Interviewer: This site on the gliding motility lipoprotein GldH from Cytophagia is mostly loops, with aromatic rings, charged side chains and exposed backbone side by side. How does a binder cover the greasy parts while giving the polar groups partners?

The target sequence is: MRFLKLAVLLIFGAFLTSCNENVVYNAHEDIKDGLWYIKNKPTFKVEIKDTVQAYNLYYVLRNALQYPYYNLYMNRQFIGPDNKMITNTLEEVFLSNETTGKPFGNGLGDLFDHKIPFLKNYHFPRSGVYTFTLTQSMRQNPLPFILSVGISVEKVQPKKN

The starting minibinder, of 65 residues, is: MKERRKKIKEEYYKPALEFLKNYDEYRDYFENPEDYDIPDYPKPRGGKYFEEFLEFLEELKEEEQ

The two are predicted to dock like this:
Amino acid sequence: MRFLKLAVLLIFGAFLTSCNENVVYNAHEDIKDGLWYIKNKPTFKVEIKDTVQAYNLYYVLRNALQYPYYNLYMNRQFIGPDNKMITNTLEEVFLSNETTGKPFGNGLGDLFDHKIPFLKNYHFPRSGVYTFTLTQSMRQNPLPFILSVGISVEKVQPKKN
Amino acid sequence: MKERRKKIKEEYYKPALEFLKNYDEYRDYFENPEDYDIPDYPKPRGGKYFEEFLEFLEELKEEEQ
């Protein structure tokens, strides 16, 4: 009976540690006054050590309830450790329902948090520091009511099957 | 409505005015987006919430004059 209780505690502790260890990078930049200027290019430097590991990469966004659009166009620059551009991508994401205007994401008061994948099951081609730069491309400068912009890089865990 | 209006005035005044300026400049697009076929463009949030927000912004504009 005591060995079973110890084993359960060790397994539970391992799960908590494993969940925390899956996030290798999580960062955001607060957007001053909720006014995202095109010249403000939030930049994130991610160290990758394991090129065999697959990763999921997410935008981490916060908008105010008053954000007036249901979409967000962003440009994403992805630069490798050799300072060469890997990709330069214009991507549309959706922050609310296009018809009802109901916000997506997780609400906390008047704030809505979004975690939106932009690369799934991705393998980095070499170890080193990768640079992601995000720019708003909404044809409005500044763009109002975006409060923070960031990324999360997470290890893909083997599914239990 | 009054609590949302108060919060905008206290916390989001600058972004509210910035949106209103853009809305005034491109009013026909915001009111009739289906008449346009423009890729990579902001898409107005529809429904009652957006209409109520616009009413508040017009009041805010009048207070600034």

Designer: It begins with two helices and their connecting loop laid against the site. All the structures and binding effects we discuss are computed predictions, not measurements. Each trial is compared with the parent sequence, meaning the best design up to that point.

Interviewer: Do I8S, K43V and R45L together improve binding, or are they a liability?

Designer: They're a severe predicted liability. In the parent sequence, I8 on the first helix touches target Q66, while in the loop K43 pairs with target E92 and R45 hydrogen-bonds to target backbone. The variant cannot be placed reliably, so its contacts are unknown, and no single substitution takes the blame.

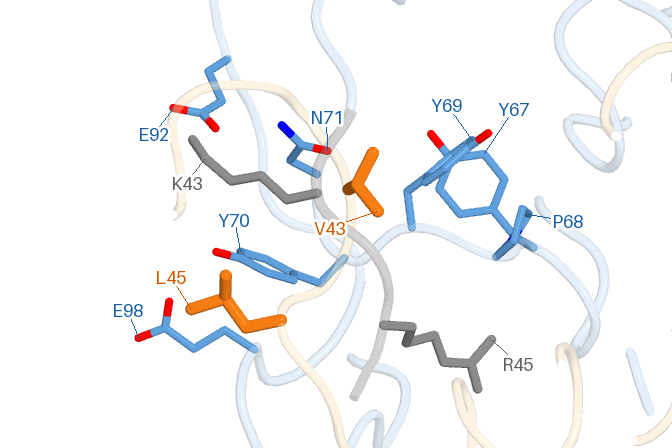
R45L and K43V are overlaid on the earlier pose near target P68, Y70 and E92, with old side chains gray, new ones orange and target residues blue. Only one of the repeated predictions is pictured each time, with dashes for its possible hydrogen bonds; a bond that most other predictions lack is treated as absent in the text.

Interviewer: How does a variant with R5Y, Y12F and D40N bind compared with the parent sequence?

Designer: It is predicted to bind more tightly, and all three carry forward. F12, on the first helix, keeps the tyrosine's contacts with target A64, F145 and L147 and adds Q66. Loop residue 40 stays against target Y73 but loses a backbone hydrogen bond to R139. Position 5 has no lasting contact either way. Shedding a hydroxyl may suit the nonpolar patch, though that change isn't isolated.

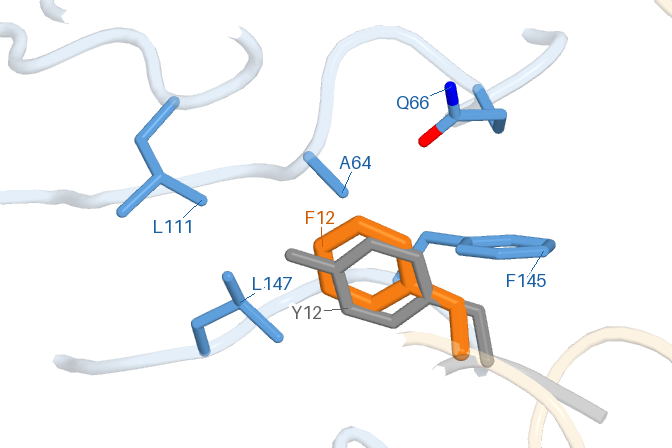
Y12F is shown among target A64, Q66, F145 and L147.

Interviewer: What happens to affinity when R45L is introduced alone?

Designer: Predicted affinity falls. Leucine keeps the packing and the backbone bond to target P68, but loses arginine's hydrogen bonds to the backbone of target L65, Y67 and G101. That spot probably needs donors, which a hydrocarbon side chain lacks.

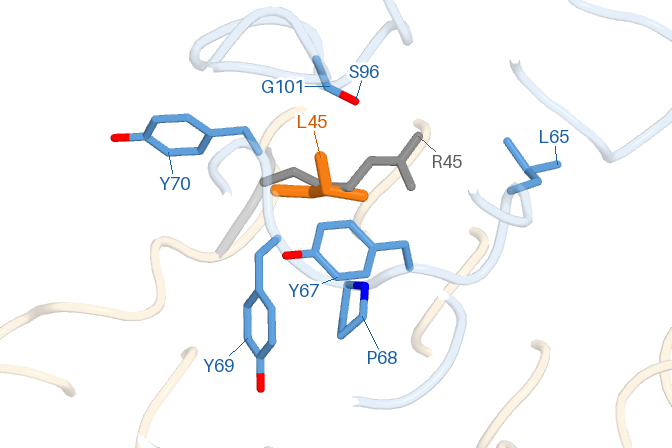
R45L is shown with target L65, Y67, P68 and G101.

Interviewer: Does Y41D help binding or hurt it?

Designer: Neither; it's predicted to be neutral, and Y41 stays. This loop residue bonds to target N71 through its backbone, which aspartate can do too.

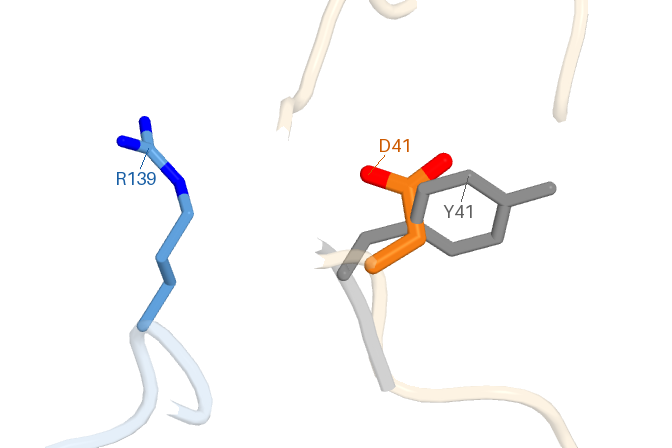
Y41D appears beside target R139.

Interviewer: Describe how the N40F variant binds.

Designer: More weakly than the parent sequence, as modelled. Phenylalanine still meets target Y73, and adds contact with L90 and a backbone bond to R139. Those gains don't explain the decline.

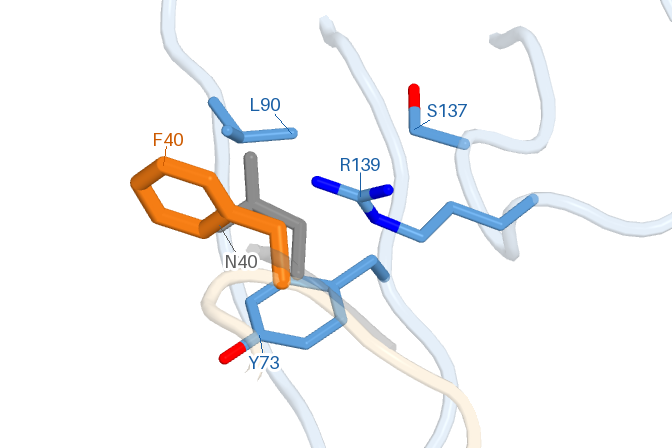
N40F is shown near target Y73, L90 and R139.

Interviewer: What happens to affinity with E18W, K43I and G47S?

Designer: Computed affinity falls sharply, and the binder shifts. On the first helix, W18 adds target Q140 and P144 to glutamate's contacts. In the loop, I43 loses the salt bridge to target E92 and moves its backbone pairing from Y70 to P68, while S47 loses glycine's backbone bond to target T99. The loop seems to slip out of register, though any of the three could be responsible.

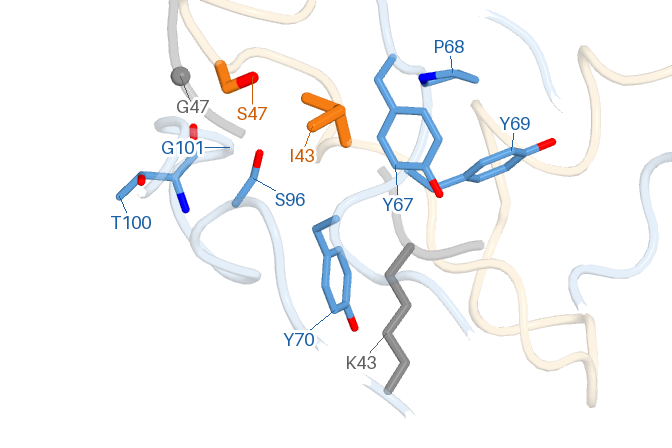
K43I and G47S appear near target P68, Y70 and T100, with the old binder overlaid on the new pose.

Interviewer: Is P15A an improvement or a liability?

Designer: A major liability, by prediction. Proline in the first helix rests against target P144 and F145. Alanine touches target L35 instead, and binder F19 comes away from target P68 and P144. The proline ring may help seat this stretch of helix.

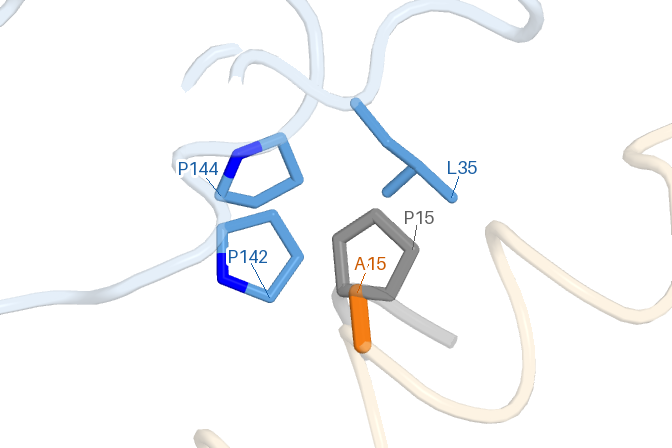
P15A appears near target L35, P142 and P144, with the old binder overlaid on the new pose.

Interviewer: How does the G46K variant compare?

Designer: It is expected to bind more tightly, and becomes the parent sequence. Glycine's backbone bonds to target E98 and G101 give way to glancing contact, while binder N40 regains its backbone bond to target R139. A positive charge in the loop near target E98 may help, but the contacts offer no clear explanation.

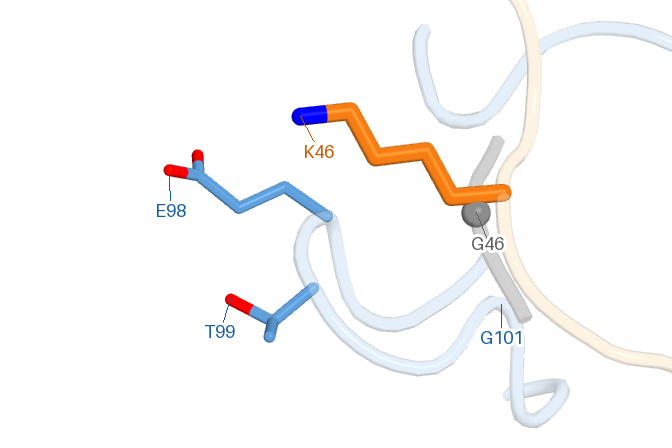
G46K is shown beside target E98, T99 and G101.

Interviewer: What does E11R do to affinity?

Designer: Predicted affinity rises, and R11 is kept. Glutamate at this first-helix position has no stable partner, whereas arginine forms a salt bridge with target D110. Complementing that nearby acid is the likely benefit.

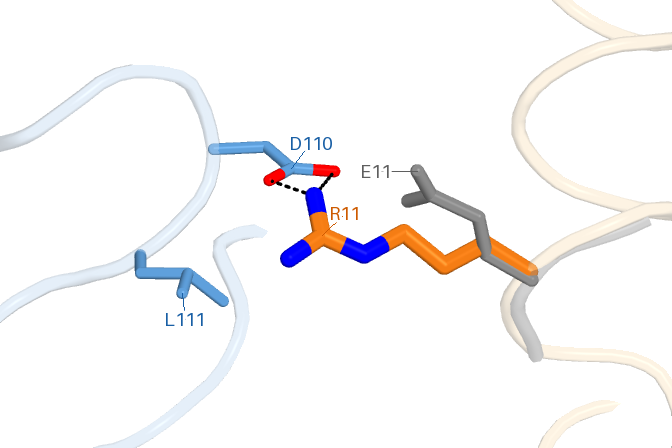
E11R is shown with target D110 and L111.

Interviewer: Does F12L improve binding, or is it a liability?

Designer: It's a large predicted liability. Leucine retains target A64 and F145 but loses Q66 and L147. Being hydrophobic is apparently not enough without the ring's reach and flat face.

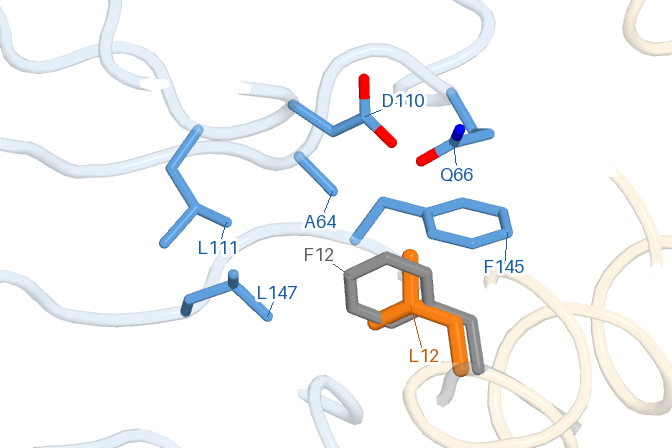
F12L appears among target A64, Q66, F145 and L147.

Interviewer: And how does the F12T variant bind?

Designer: Far more weakly than the parent sequence, in the prediction. Of the ring's target partners, threonine keeps only F145, and binder I8, F19 and N22 also lose contacts. New ones form elsewhere, but a small polar side chain probably leaves this patch underfilled.

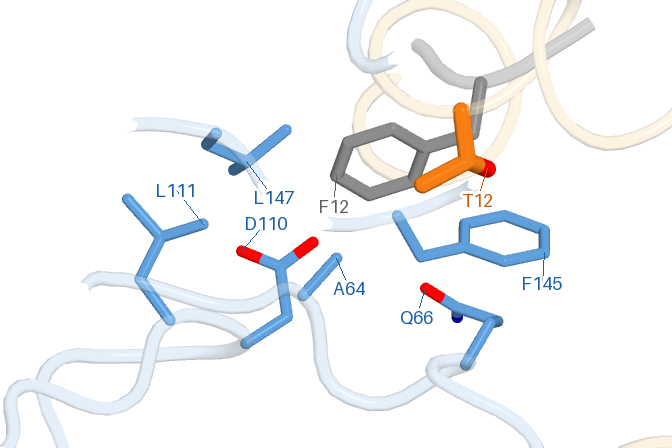
F12T appears among target A64, Q66, F145 and L147.

Interviewer: What happens to affinity when E51K is introduced?

Designer: Computed affinity holds steady, so E51 stays. Neither residue makes lasting contact with the target from this spot on the second helix, which may be why reversing the charge matters little.

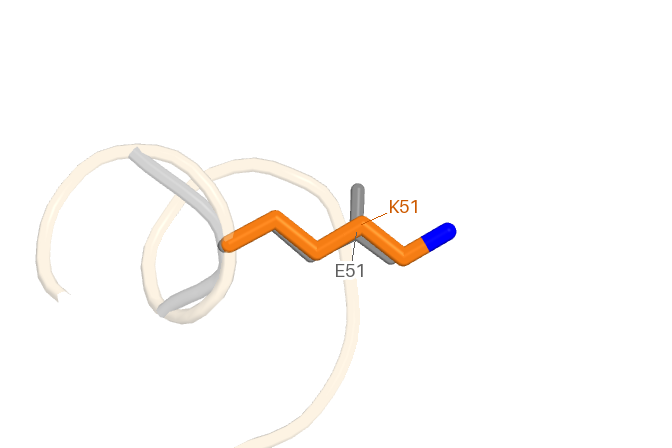
E51K is shown with no target residue close enough to draw.

Interviewer: Do R11N, F19Y and N22L help or hurt?

Designer: They're predicted to hurt badly. All lie on the first helix. N11 gives up the salt bridge to target D110, while Y19 still meets target P68 and P144, and L22 still meets Q140. Binder F50 also leaves target P68. The lost charge pair plausibly contributes, but the effects can't be separated.

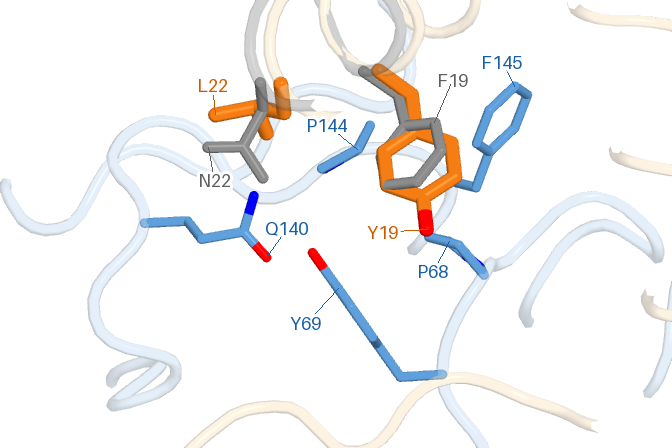
F19Y and N22L are shown near target P68, Q140 and P144.

Interviewer: Describe binding with F12D, N40D and K43R.

Designer: It's modelled as weaker than in the parent sequence. D12 keeps only target F145 from the ring's contacts and puts an acid near target D110. D40 preserves asparagine's contacts, and R43 keeps the backbone bonds but loses the bridge to target E92. A new bridge from binder K9 to target D110 might be why the drop is smaller than with F12L or F12T.

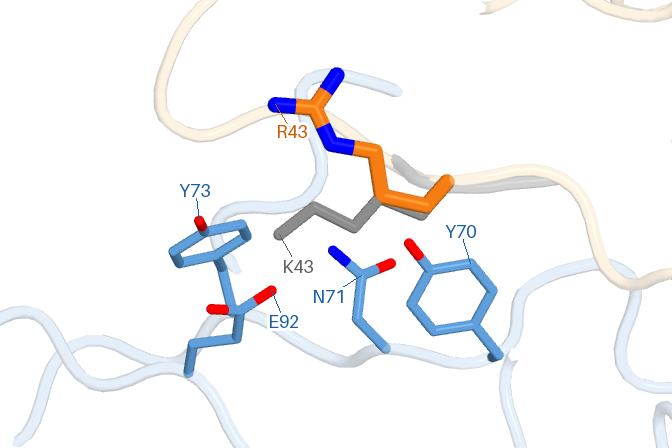
K43R is shown with target Y70, N71 and E92.

Interviewer: What becomes of affinity with A16L?

Designer: It falls steeply in the prediction. Alanine on the first helix just grazes target F145. Leucine presses against it, while binder N22, F30 and R45 lose packing on target Q140, Y69 and P68, respectively. The added bulk may prop the binder away.

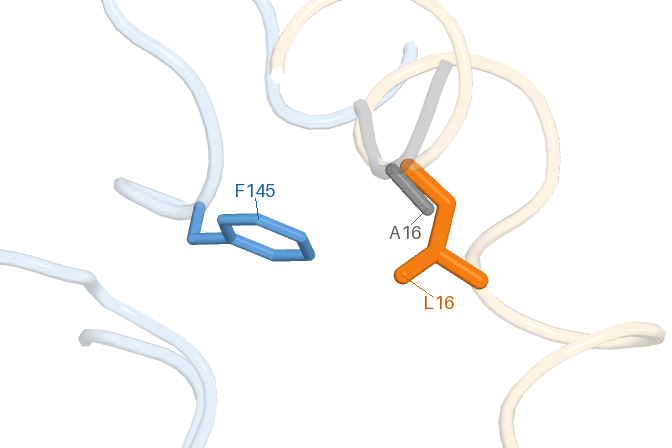
A16L appears beside target F145.

Interviewer: Are R11Y, N40Y and P42I an improvement or a liability?

Designer: A serious computed liability. Y11 loses the bridge to target D110, and Y40 stays against target Y73 but loses hydrogen bonds to it and R139. In the loop, I42 keeps target Y69 but trades M138 for R139. Lost polar pairing and a less constrained loop could both matter.

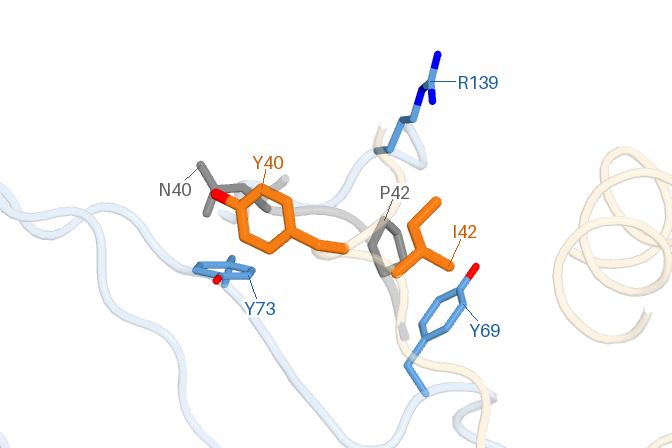
N40Y and P42I appear near target Y69, Y73 and R139, with the old binder overlaid on the new pose.

Interviewer: How does a variant with F12Y, N40D and K46G bind?

Designer: More weakly than the parent sequence, by prediction. All three restore starting residues. Y12 keeps the ring's packing and adds a hydrogen bond to target D110, and G46 recovers its backbone bonds, but D40 loses its bonds and only brushes target Y73. The result agrees with the earlier gains without singling out a cause.

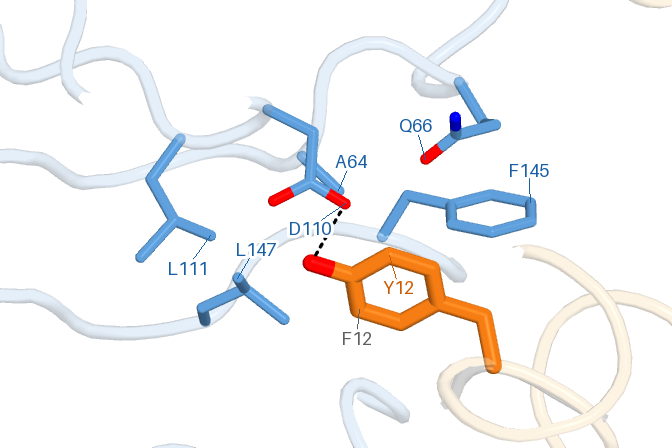
F12Y is shown among target A64, Q66, D110, F145 and L147.

Interviewer: What happens to affinity with A16S?

Designer: Expected affinity holds steady, and A16 stays. Serine skims target F145 much as alanine does. Taken with the leucine result, this suggests that size matters more than polarity here.

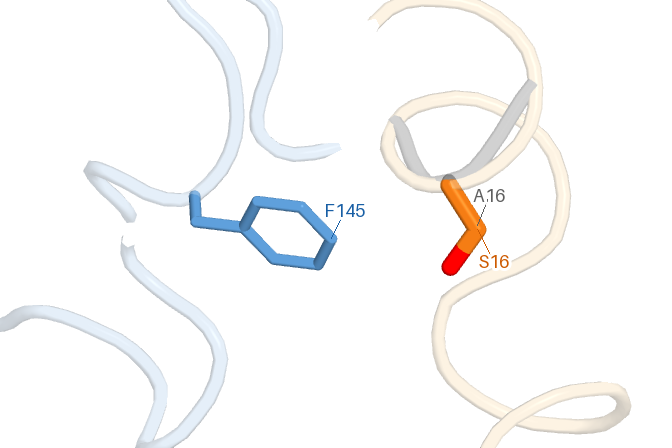
A16S appears beside target F145.

Interviewer: Does F19I improve binding, or is it a liability?

Designer: It's a predicted liability. Isoleucine keeps target P144 but exchanges P68 for F145, and binder Y26 replaces N22 against target Q140. The shorter, branched side chain seems unable to span both target prolines as the ring does.

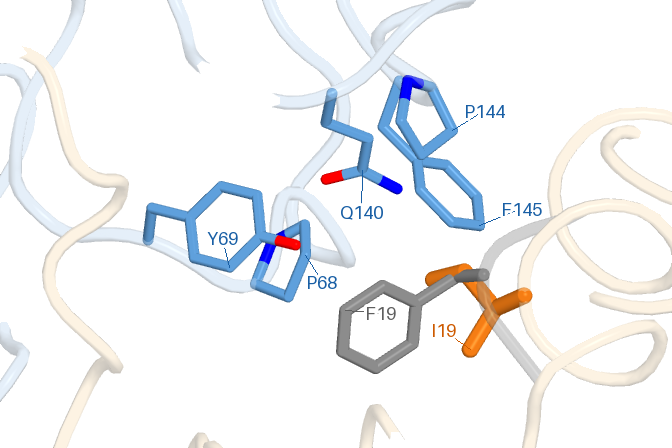
F19I is shown near target P68, Q140, P144 and F145.

Interviewer: Which design comes out best overall?

Designer: The one carrying R5Y, E11R, Y12F, D40N and G46K. It is predicted to bind far better than the start, with a confidently modelled interface.

Its sequence is: MKERYKKIKERFYKPALEFLKNYDEYRDYFENPEDYDIPNYPKPRKGKYFEEFLEFLEELKEEEQ

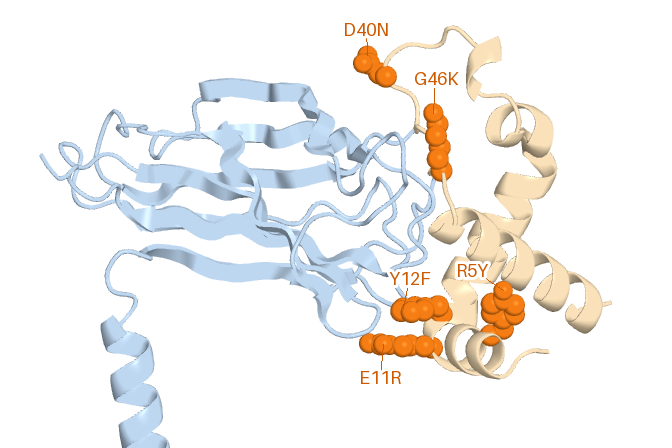
The final complex is shown with the target pale blue, the binder pale orange and side chains that differ from the start as orange spheres.

Interviewer: So what does this target want from a binder?

Designer: On the first helix, the predictions favor phenylalanine at 12 against target A64, F145 and L147, proline at 15, a small residue at 16, and phenylalanine at 19 across target P68 and P144. Arginine at 11 supplies a partner for target D110.

In the loop, they favor arginine at 45 to bond with target backbone, and lysine over glycine at 46. Asparagine at 40, proline at 42 and lysine at 43, paired with target E92, also look preferable, though that evidence comes mostly from combined substitutions. Positions 41 and 51 tolerate the changes tried, and Y5 has no demonstrated role.

The predictions argue against removing the rings at 12, 15 or 19, adding bulk at 16 or 40, and replacing the charged loop anchors with hydrocarbon side chains.